The binder covers a patch of loops and helix ends on its target, a helix-turn-helix domain-containing protein from an unclassified Caballeronia. A tryptophan and a proline sit in one of these loops, with histidines and acidic side chains nearby.

Target sequence: MSYLIYLARGDPLNERYLEQIAAAGFQFHPDDLYFESACCSTAAAQRPGLQRAVRHLWPADALIVVGLNALGNCVPDALTTLRAIELEGAATICLAPNRERFSAIGGGALIESLELVVDFERVVRTFRGRHSHETASLRGSKSGRPFSMTESDQAQALLALSNGWTVSQVARDFNTSRQTIMRLRRGASGCEHSASNNVLDPASERSTRVELAE

Starting minibinder, 63 residues: SERRRRRRLKRKYGRSIRRILREYRGMIRDVDTSEDEDTIYFFMSDGSVLALSDDGVEKIPLR

The predicted pose of the binder on its target:
């Protein structure tokens, strides 16, 4: 059984985290330290340090992280990473939000709870899409015109695509056309001159700030 | 070294390892390798052992 440690490169707290990990009784080899250079807003599948750490997991090993955001850029993304670690036969250990102790995450009950959260968010999106459609119909909205997705919905749709959801699945979930979703994907991948109207969450901006040094 | 051997065996048997982990979920206590052979041993909670090699999976019965 080995402990693999996954940390953000250049985080000024890394030395403190390593001290806390050792003080908690997790002995590790220096070759089992993995440092991530990718931005925390990056999807987990595009984080080379995380992907390398997961590939190196042996059955009955554990991956130690200092926050759920180390596993993905949103709950669905982090859940996918937790499932991948479980498929390797490994455990995930995470520093609690109060930073006082480490807890095992990714056991069956926790994964099931996160699945319920993801499904809850999907169902709520469906109700919002149905409500917006009904409101537009009462106003005599034009058939075939794309719904006005909120900027949060647009970000969630892009994240679902990055997590391997198909364009068709995402379009159904957001009660919109495949063309609308393909347009969102094209805009996110290229030089789009129109910035999103979405006001970024300060927490998201802090996470992105860590990765600006690239 | 043991790390390099483990990585090589994961590349070689990755699909078989994942199948065994799925089939025997919650029953595996530890997983180790032979030093001289491309063999992975799955130590089960009931004391039995599964041996994964080029010849497939062999279950060693309870002692």
């Amino acid at each position: 059984m080995s402990y693999l440690i996954y940390l953000a490169r250049g985080d000024p707290l890394n030395e403190r985290y390593l001290e806390q990990i050792a003080a908690a009784g997790f002995q590790f080899h220096p070759d089992d330290l993995y440092f991530e250079s990718a931005c925390c807003s990056t999807a987990a599948a595009q984080r080379p340090g995380l992907q390398r750490a997961v590939r190196h997991l042996w059955p009955a090993d554990a991956l130690i992280v200092v926050g759920l955001n180390a596993l993905g850029n949103c709950v669905p993304d982090a859940l996918t990473t937790l499932r991948a670690i479980e498929l390797e036969g490994a455990a995930t250990i995470c520093l609690a939000p109060n930073r006082e102790r480490f807890s095992a995450i990714g056991g069956g009950a926790l994964i099931e709870s996160l699945e319920l959260v993801v499904d809850f968010e999907r169902v709520v999106r469906t109700f919002r899409g149905r409500h917006s459609h009904e409101t537009a119909s009462l106003r005599g909205s034009k058939s075939g015109r794309p719904f006005s997705m909120t900027e949060s919905d647009q970000a969630q749709a892009l994240l679902a695509l990055s997590n391997g959801w198909t364009v068709s699945q995402v379009a159904r979930d957001f009660n919109t056309s495949r063309q609308t979703i393909m347009r969102l994907r094209r805009g996110a991948s290229g030089c789009e001159h129109s910035a999103s109207n979405n006001v970024l969450d300060p927490a998201s901006e802090r996470s992105t700030r860590v990765e600006l040094a690239e | 070294s043991e790390r390099r051997r483990r990585r090589r065996l994961k590349r070689k048997y990755g699909r078989s390892i994942r199948r065994i982990l799925r089939e025997y979920r919650g029953m595996i206590r530890d997983v180790d390798t032979s030093e001289d052979e491309d063999t992975i041993y799955f130590f089960m909670s009931d004391g039995s052992v599964l041996a994964l090699s080029d010849d497939g999976v062999e279950k060693i019965p309870l002692r």

Every structure here, and every effect on binding, comes from computational prediction and not from measurement.

At the outset, the binder's first helix supplies much of the contact. Its Arg3 hydrogen bonds to target His29, rests against Asp31 and forms a salt bridge with Asp32. Binder Arg6 and Arg7 lie against target Trp58 and His56, respectively. Binder Lys10 hydrogen bonds to the target backbone at Val54, Arg55 and Leu57 and pairs with Glu88, while binder Leu21 meets target Pro59, Glu88 and Gly89. From the binder's strands, Val31, Thr33 and Ile40 gather around target Trp58. This design is the first lead, and each variant is built from, and compared with, the current lead.

The first variant changes binder arginine 3 to asparagine and isoleucine 17 to phenylalanine, both in the first helix. Predicted affinity is lower. Phe17 gains contact with target Trp58 and Pro59, but the short, neutral Asn3 gives up His29 and Asp31 and only grazes Asp32. Losing the salt bridge may outweigh the added packing, although the two mutations are not tested separately.

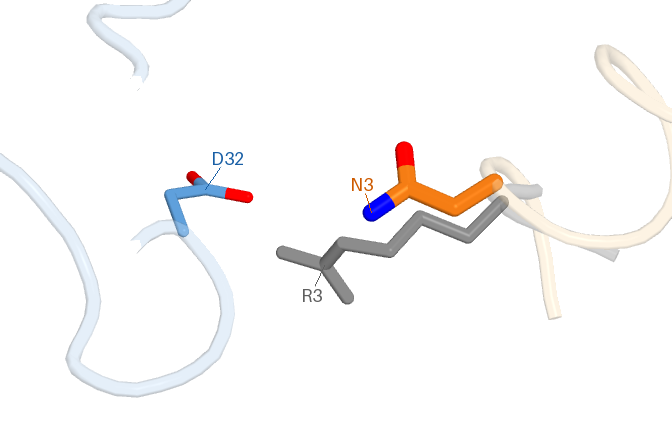
Arginine 3 to asparagine near target Asp32, with the old side chain in gray, the new one in orange and target residues in blue. These views use one predicted model apiece and draw its polar contacts as dashes; the text goes by what most predictions agree on, which may be fewer bonds.

Changing arginine 3 to methionine and arginine 6 to phenylalanine gives much lower predicted affinity. The binder can no longer be placed reliably, so its new contacts are unknown. Both mutations remove positive charge from the helix, and methionine cannot reproduce the salt bridge to target Asp32, which may be part of the cost.

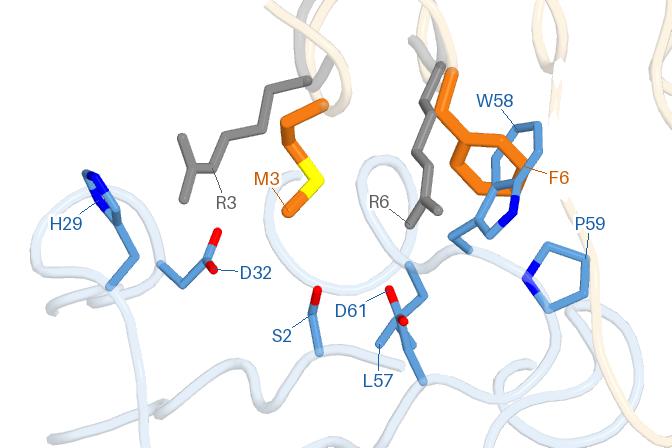
Arginine 3 to methionine and arginine 6 to phenylalanine, overlaid on the earlier pose near target His29, Asp32 and Trp58.

The next variant combines arginine 3 to tyrosine, arginine 7 to serine, leucine 21 to isoleucine and, in a binder loop, arginine 25 to asparagine. Its predicted affinity is lower. The binder shifts: Tyr3 lies against target His56 instead of the aspartates, Ser7 and Asn25 have no lasting partners, and Ile21 keeps target Pro59 and Gly89 but loses Glu88. Binder Asp30 gains a hydrogen bond to the target Met1 backbone, while Val31 loses its own to target Trp58. Shedding so much positive charge plausibly suits this acidic surface poorly.

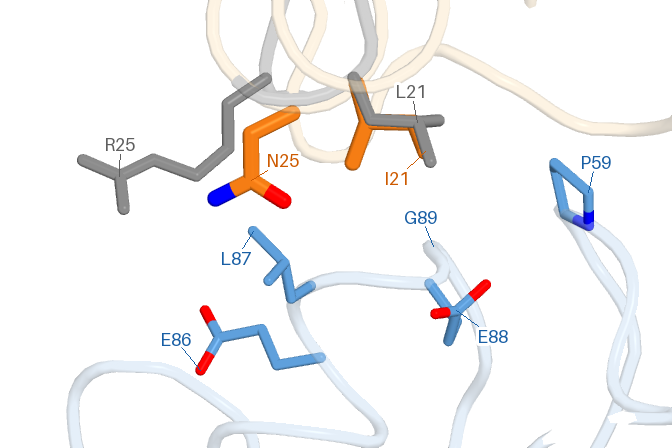
Leucine 21 to isoleucine and arginine 25 to asparagine, beside target Pro59, Glu86, Glu88 and Gly89.

With valine 31 to phenylalanine, in the binder's first strand, predicted affinity is far lower. Valine fits against target Trp58 and Pro59, and its backbone hydrogen bonds to Trp58. With phenylalanine there is no dependable binding arrangement, suggesting that the ring is too bulky for such a close approach.

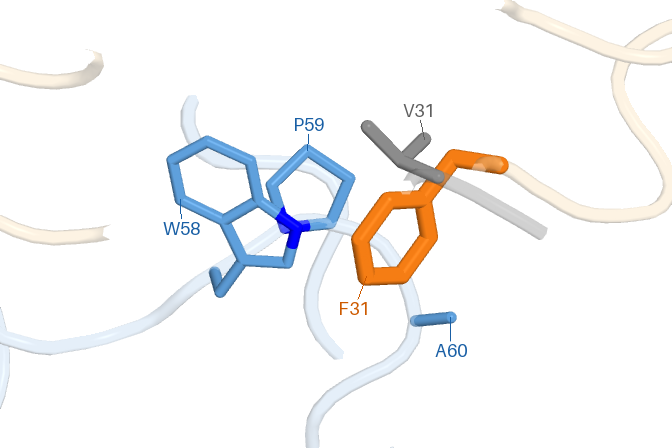
Valine 31 to phenylalanine, with target Trp58, Pro59 and Ala60.

Glycine 14 to glutamine in the helix, together with aspartate 30 to asparagine in the first strand, gives higher predicted affinity, and this variant becomes the current lead. Asn30 hydrogen bonds to the target Met1 backbone, where aspartate had no stable contact. Binder Arg7 gains a hydrogen bond to target His56, and Leu21 loses contact with target Glu88. Gln14 has no regular partner but may steady the helix, since glutamine favors that conformation more than glycine does. Either mutation could be responsible.

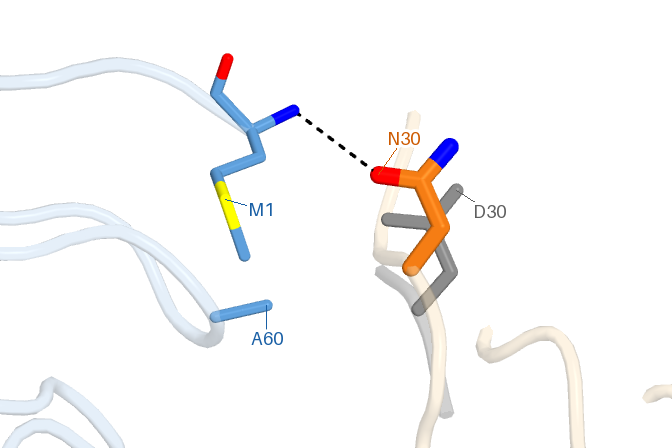
Aspartate 30 to asparagine, near target Met1 and Ala60.

When arginine 6 to glutamine is introduced, predicted affinity is much lower. Gln6 still lies against target Trp58, but the binder moves, and its Arg3 loses the hydrogen bond to target His29 and the salt bridge it makes with Asp31 in the current lead. Arg6 thus seems to help position the helix. A mutation can preserve its own contact while disturbing a neighbor's.

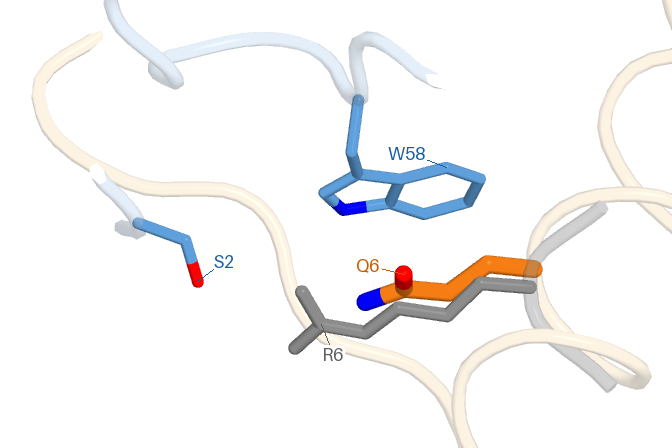
Arginine 6 to glutamine, with target Ser2 and Trp58.

Another variant carries lysine 10 to leucine and arginine 18 to tyrosine in the helix, plus arginine 29 to methionine and threonine 33 to tyrosine in the first strand. Predicted affinity drops steeply, and no convincing complex emerges. In the current lead, Lys10 and Arg18 both pair with target Glu88, and Lys10 also hydrogen bonds to the target backbone. Their replacements are uncharged, a likely penalty, though the strand mutations may contribute.

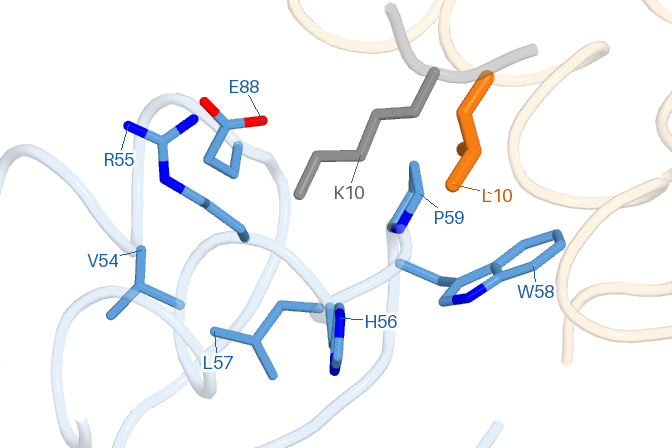
Lysine 10 to leucine, among target Val54 through Pro59 and Glu88.

Arginine 7 to methionine, on its own, makes predicted affinity higher and is carried forward. Methionine keeps the contact with target His56 without arginine's hydrogen bond. Meanwhile binder Arg3 trades its His29 hydrogen bond and Asp31 salt bridge for hydrogen bonds to target Tyr34 and the Asp31 backbone, along with contact with His56. A flexible nonpolar chain appears sufficient at position 7, and the gain may come partly from this rearrangement.

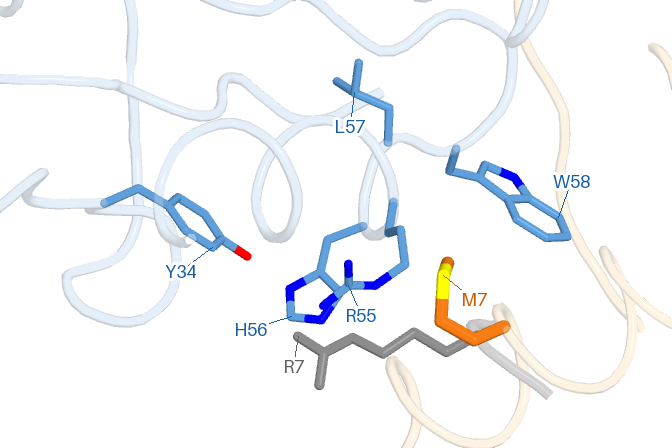
Arginine 7 to methionine, near target Tyr34, His56 and Trp58.

Arginine 29 to glutamate leaves predicted affinity about the same, and the current lead stays. Either side chain at this strand position only brushes target Ala60, which probably explains why even a charge reversal matters so little.

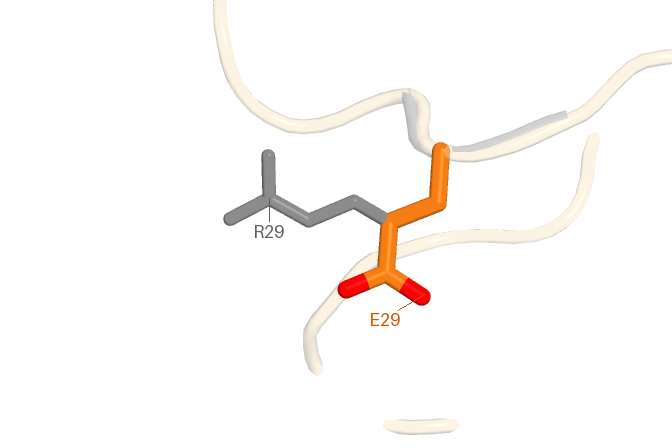
Arginine 29 to glutamate, with the old binder overlaid on the new pose and no target residue close enough to show.

Four helix mutations come together next: glutamate 2 to arginine, methionine 7 to arginine, tyrosine 13 to phenylalanine and leucine 21 to alanine. Predicted affinity is higher, and all four enter the current lead. Ala21 sits against target Pro59, whereas leucine had been touching Gly89. Binder Arg3 returns to its salt bridge with target Asp31, Arg7 lies on target His56, and Gln14 gains a hydrogen bond to target Glu88. Positions 2 and 13 make no persistent contact before or after. The smaller alanine may let the helix settle, but no single mutation can be credited, and the earlier gain from methionine does not prove it indispensable.

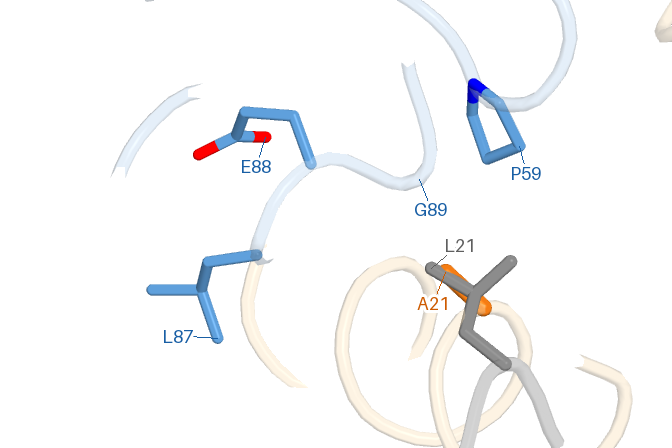
Leucine 21 to alanine, with target Pro59, Leu87, Glu88 and Gly89.

Pairing alanine 21 to leucine with phenylalanine 42 to tyrosine, in the second strand, makes predicted affinity far lower. The binder's placement becomes uncertain. Both original residues lie near target Pro59, Phe42 only marginally. Because earlier leads accommodate Leu21, suspicion falls on tyrosine's added hydroxyl or on the combination, but the contacts do not settle it.

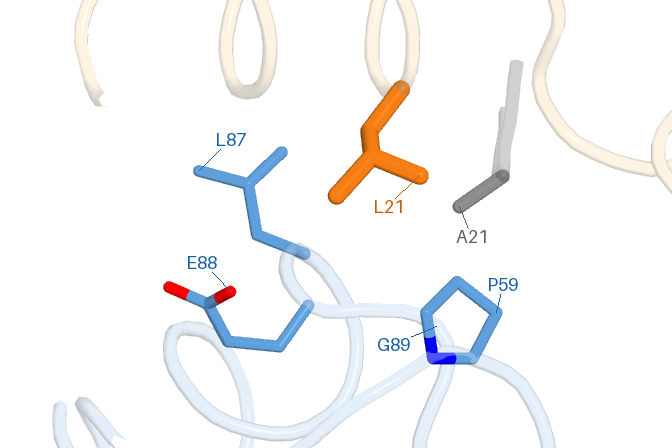
Alanine 21 to leucine, beside target Pro59, Leu87, Glu88 and Gly89.

After asparagine 30 to aspartate, predicted affinity is essentially unchanged, and the current lead keeps asparagine. Both residues hydrogen bond to the target Met1 backbone. The amide is evidently unnecessary in this setting, a caution against crediting the earlier gain to Asn30 alone.

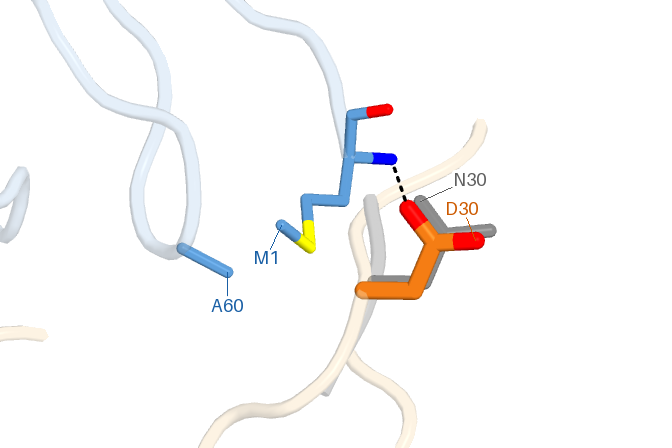
Asparagine 30 to aspartate, near target Met1 and Ala60.

A variant with arginine 3 to leucine, arginine 7 to methionine, alanine 21 to phenylalanine and valine 31 to alanine has much lower predicted affinity. The binder repositions, with Leu3 and Met7 against target His56 and Phe21 across target Pro59, Ala60 and Gly89. Ala31 makes a backbone hydrogen bond to target Trp58 but lacks valine's packing there, and binder Ile17 also leaves that ring. The salt bridges to target Asp31 and Asp32 disappear, as do the links from binder Gln14 and Arg18 to target Glu88. New nonpolar contact apparently cannot repay these losses.

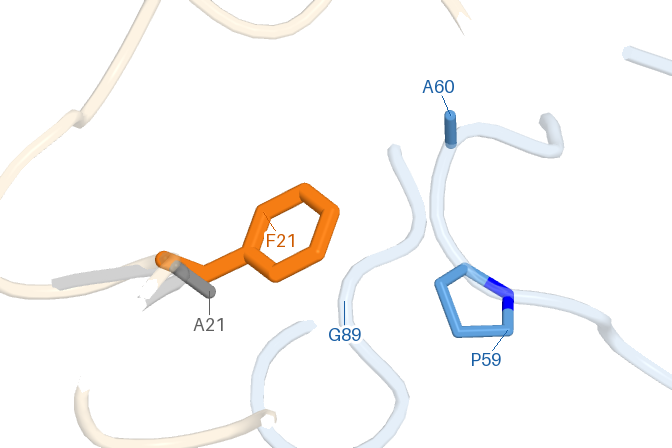
Alanine 21 to phenylalanine, with the old binder overlaid on the new pose near target Pro59, Ala60 and Gly89.

For arginine 18 to glutamine, arginine 29 to leucine, asparagine 30 to glutamine and phenylalanine 42 to arginine, predicted affinity is far lower, with no trustworthy structure of the complex. Glutamine cannot replace the salt bridge from binder Arg18 to target Glu88, and Arg42 puts a charge where a nonpolar ring may support the binder's own fold. Both explanations are tentative.

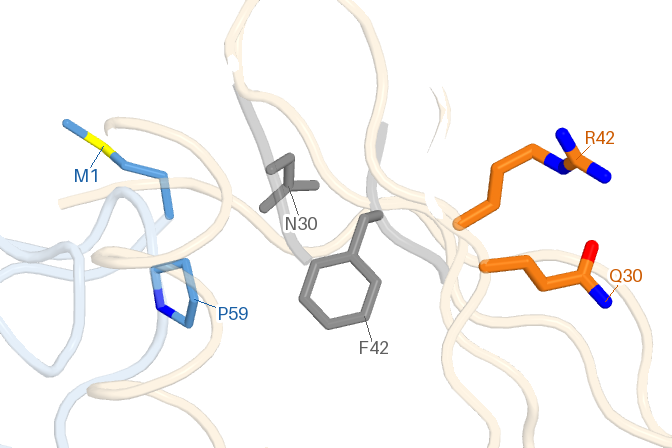
Phenylalanine 42 to arginine and asparagine 30 to glutamine, overlaid on the earlier pose near target Met1 and Pro59.

Arginine 3 to glutamine is then combined with isoleucine 28 to phenylalanine in a loop, and isoleucine 40 to valine and phenylalanine 42 to aspartate in the second strand. Predicted affinity falls sharply, and the binding geometry is unresolved. The mutations remove the charge facing target Asp31 and Asp32, enlarge a residue touching Pro59 and shorten one touching Trp58. Aspartate, a poor strand former, might also destabilize the binder.

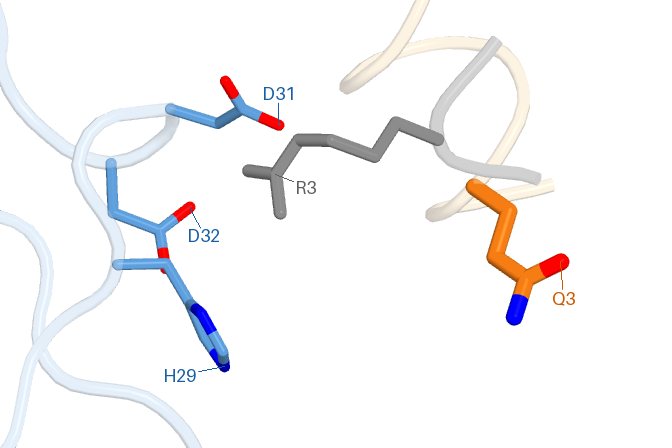
Arginine 3 to glutamine, with target His29, Asp31 and Asp32.

Arginine 7 to isoleucine, arginine 18 to glutamate, arginine 25 to lysine and isoleucine 28 to valine together yield much lower predicted affinity. Ile7 and Val28 preserve the contacts with target His56 and Pro59. Glu18 still touches target Leu87 but sets a negative charge beside Glu88, its predecessor's salt bridge partner. Lys25 only skims target Glu86, with which arginine pairs in the current lead, and binder Arg3 loses its bridge to target Asp31. Electrostatics is the likeliest cause.

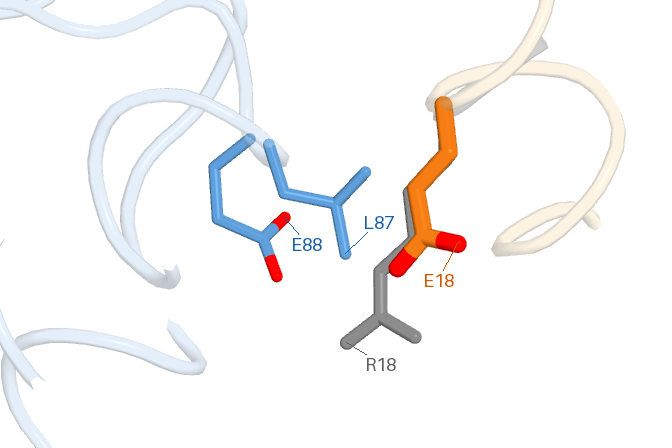
Arginine 18 to glutamate, beside target Leu87 and Glu88.

The best design overall is the lead that introduced Ala21, and its predicted affinity is much higher than that of the start. Its net mutations are glutamate 2 to arginine, tyrosine 13 to phenylalanine, glycine 14 to glutamine, leucine 21 to alanine and aspartate 30 to asparagine, and its interface is modelled with confidence.

Final sequence: SRRRRRRRLKRKFQRSIRRIAREYRGMIRNVDTSEDEDTIYFFMSDGSVLALSDDGVEKIPLR

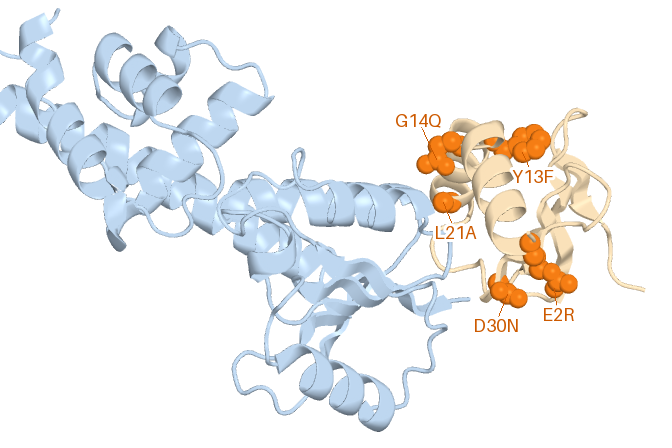
The final complex, with the target in pale blue, the binder in pale orange and side chains that differ from the start as orange spheres.

The predictions favor a binder that fits closely around target Trp58 and Pro59 and offers positive charge to the surrounding acids. Binder Arg6, Ile17, Ala21, Ile28, Val31, Thr33 and Ile40 make the close fit, with arginine preferred to glutamine at 6 and compact valine to phenylalanine at 31. The charge comes from Arg3 facing target Asp31 and Asp32, Lys10 and Arg18 facing target Glu88, and Arg25 facing target Glu86, while Gln14 adds a hydrogen bond. Evidence for these polar positions comes from combined mutations, so the pattern is firmer than any single assignment.

There is more predicted freedom at binder position 7 (arginine or methionine), 29 (arginine or glutamate) and 30 (asparagine or aspartate). The predictions disfavor neutral replacements for Arg3, Lys10 or Arg18, an acid next to target Glu88, and bulk at binder position 31. They also argue for keeping Phe42, since every variant that makes it more polar fares much worse, though always alongside other mutations.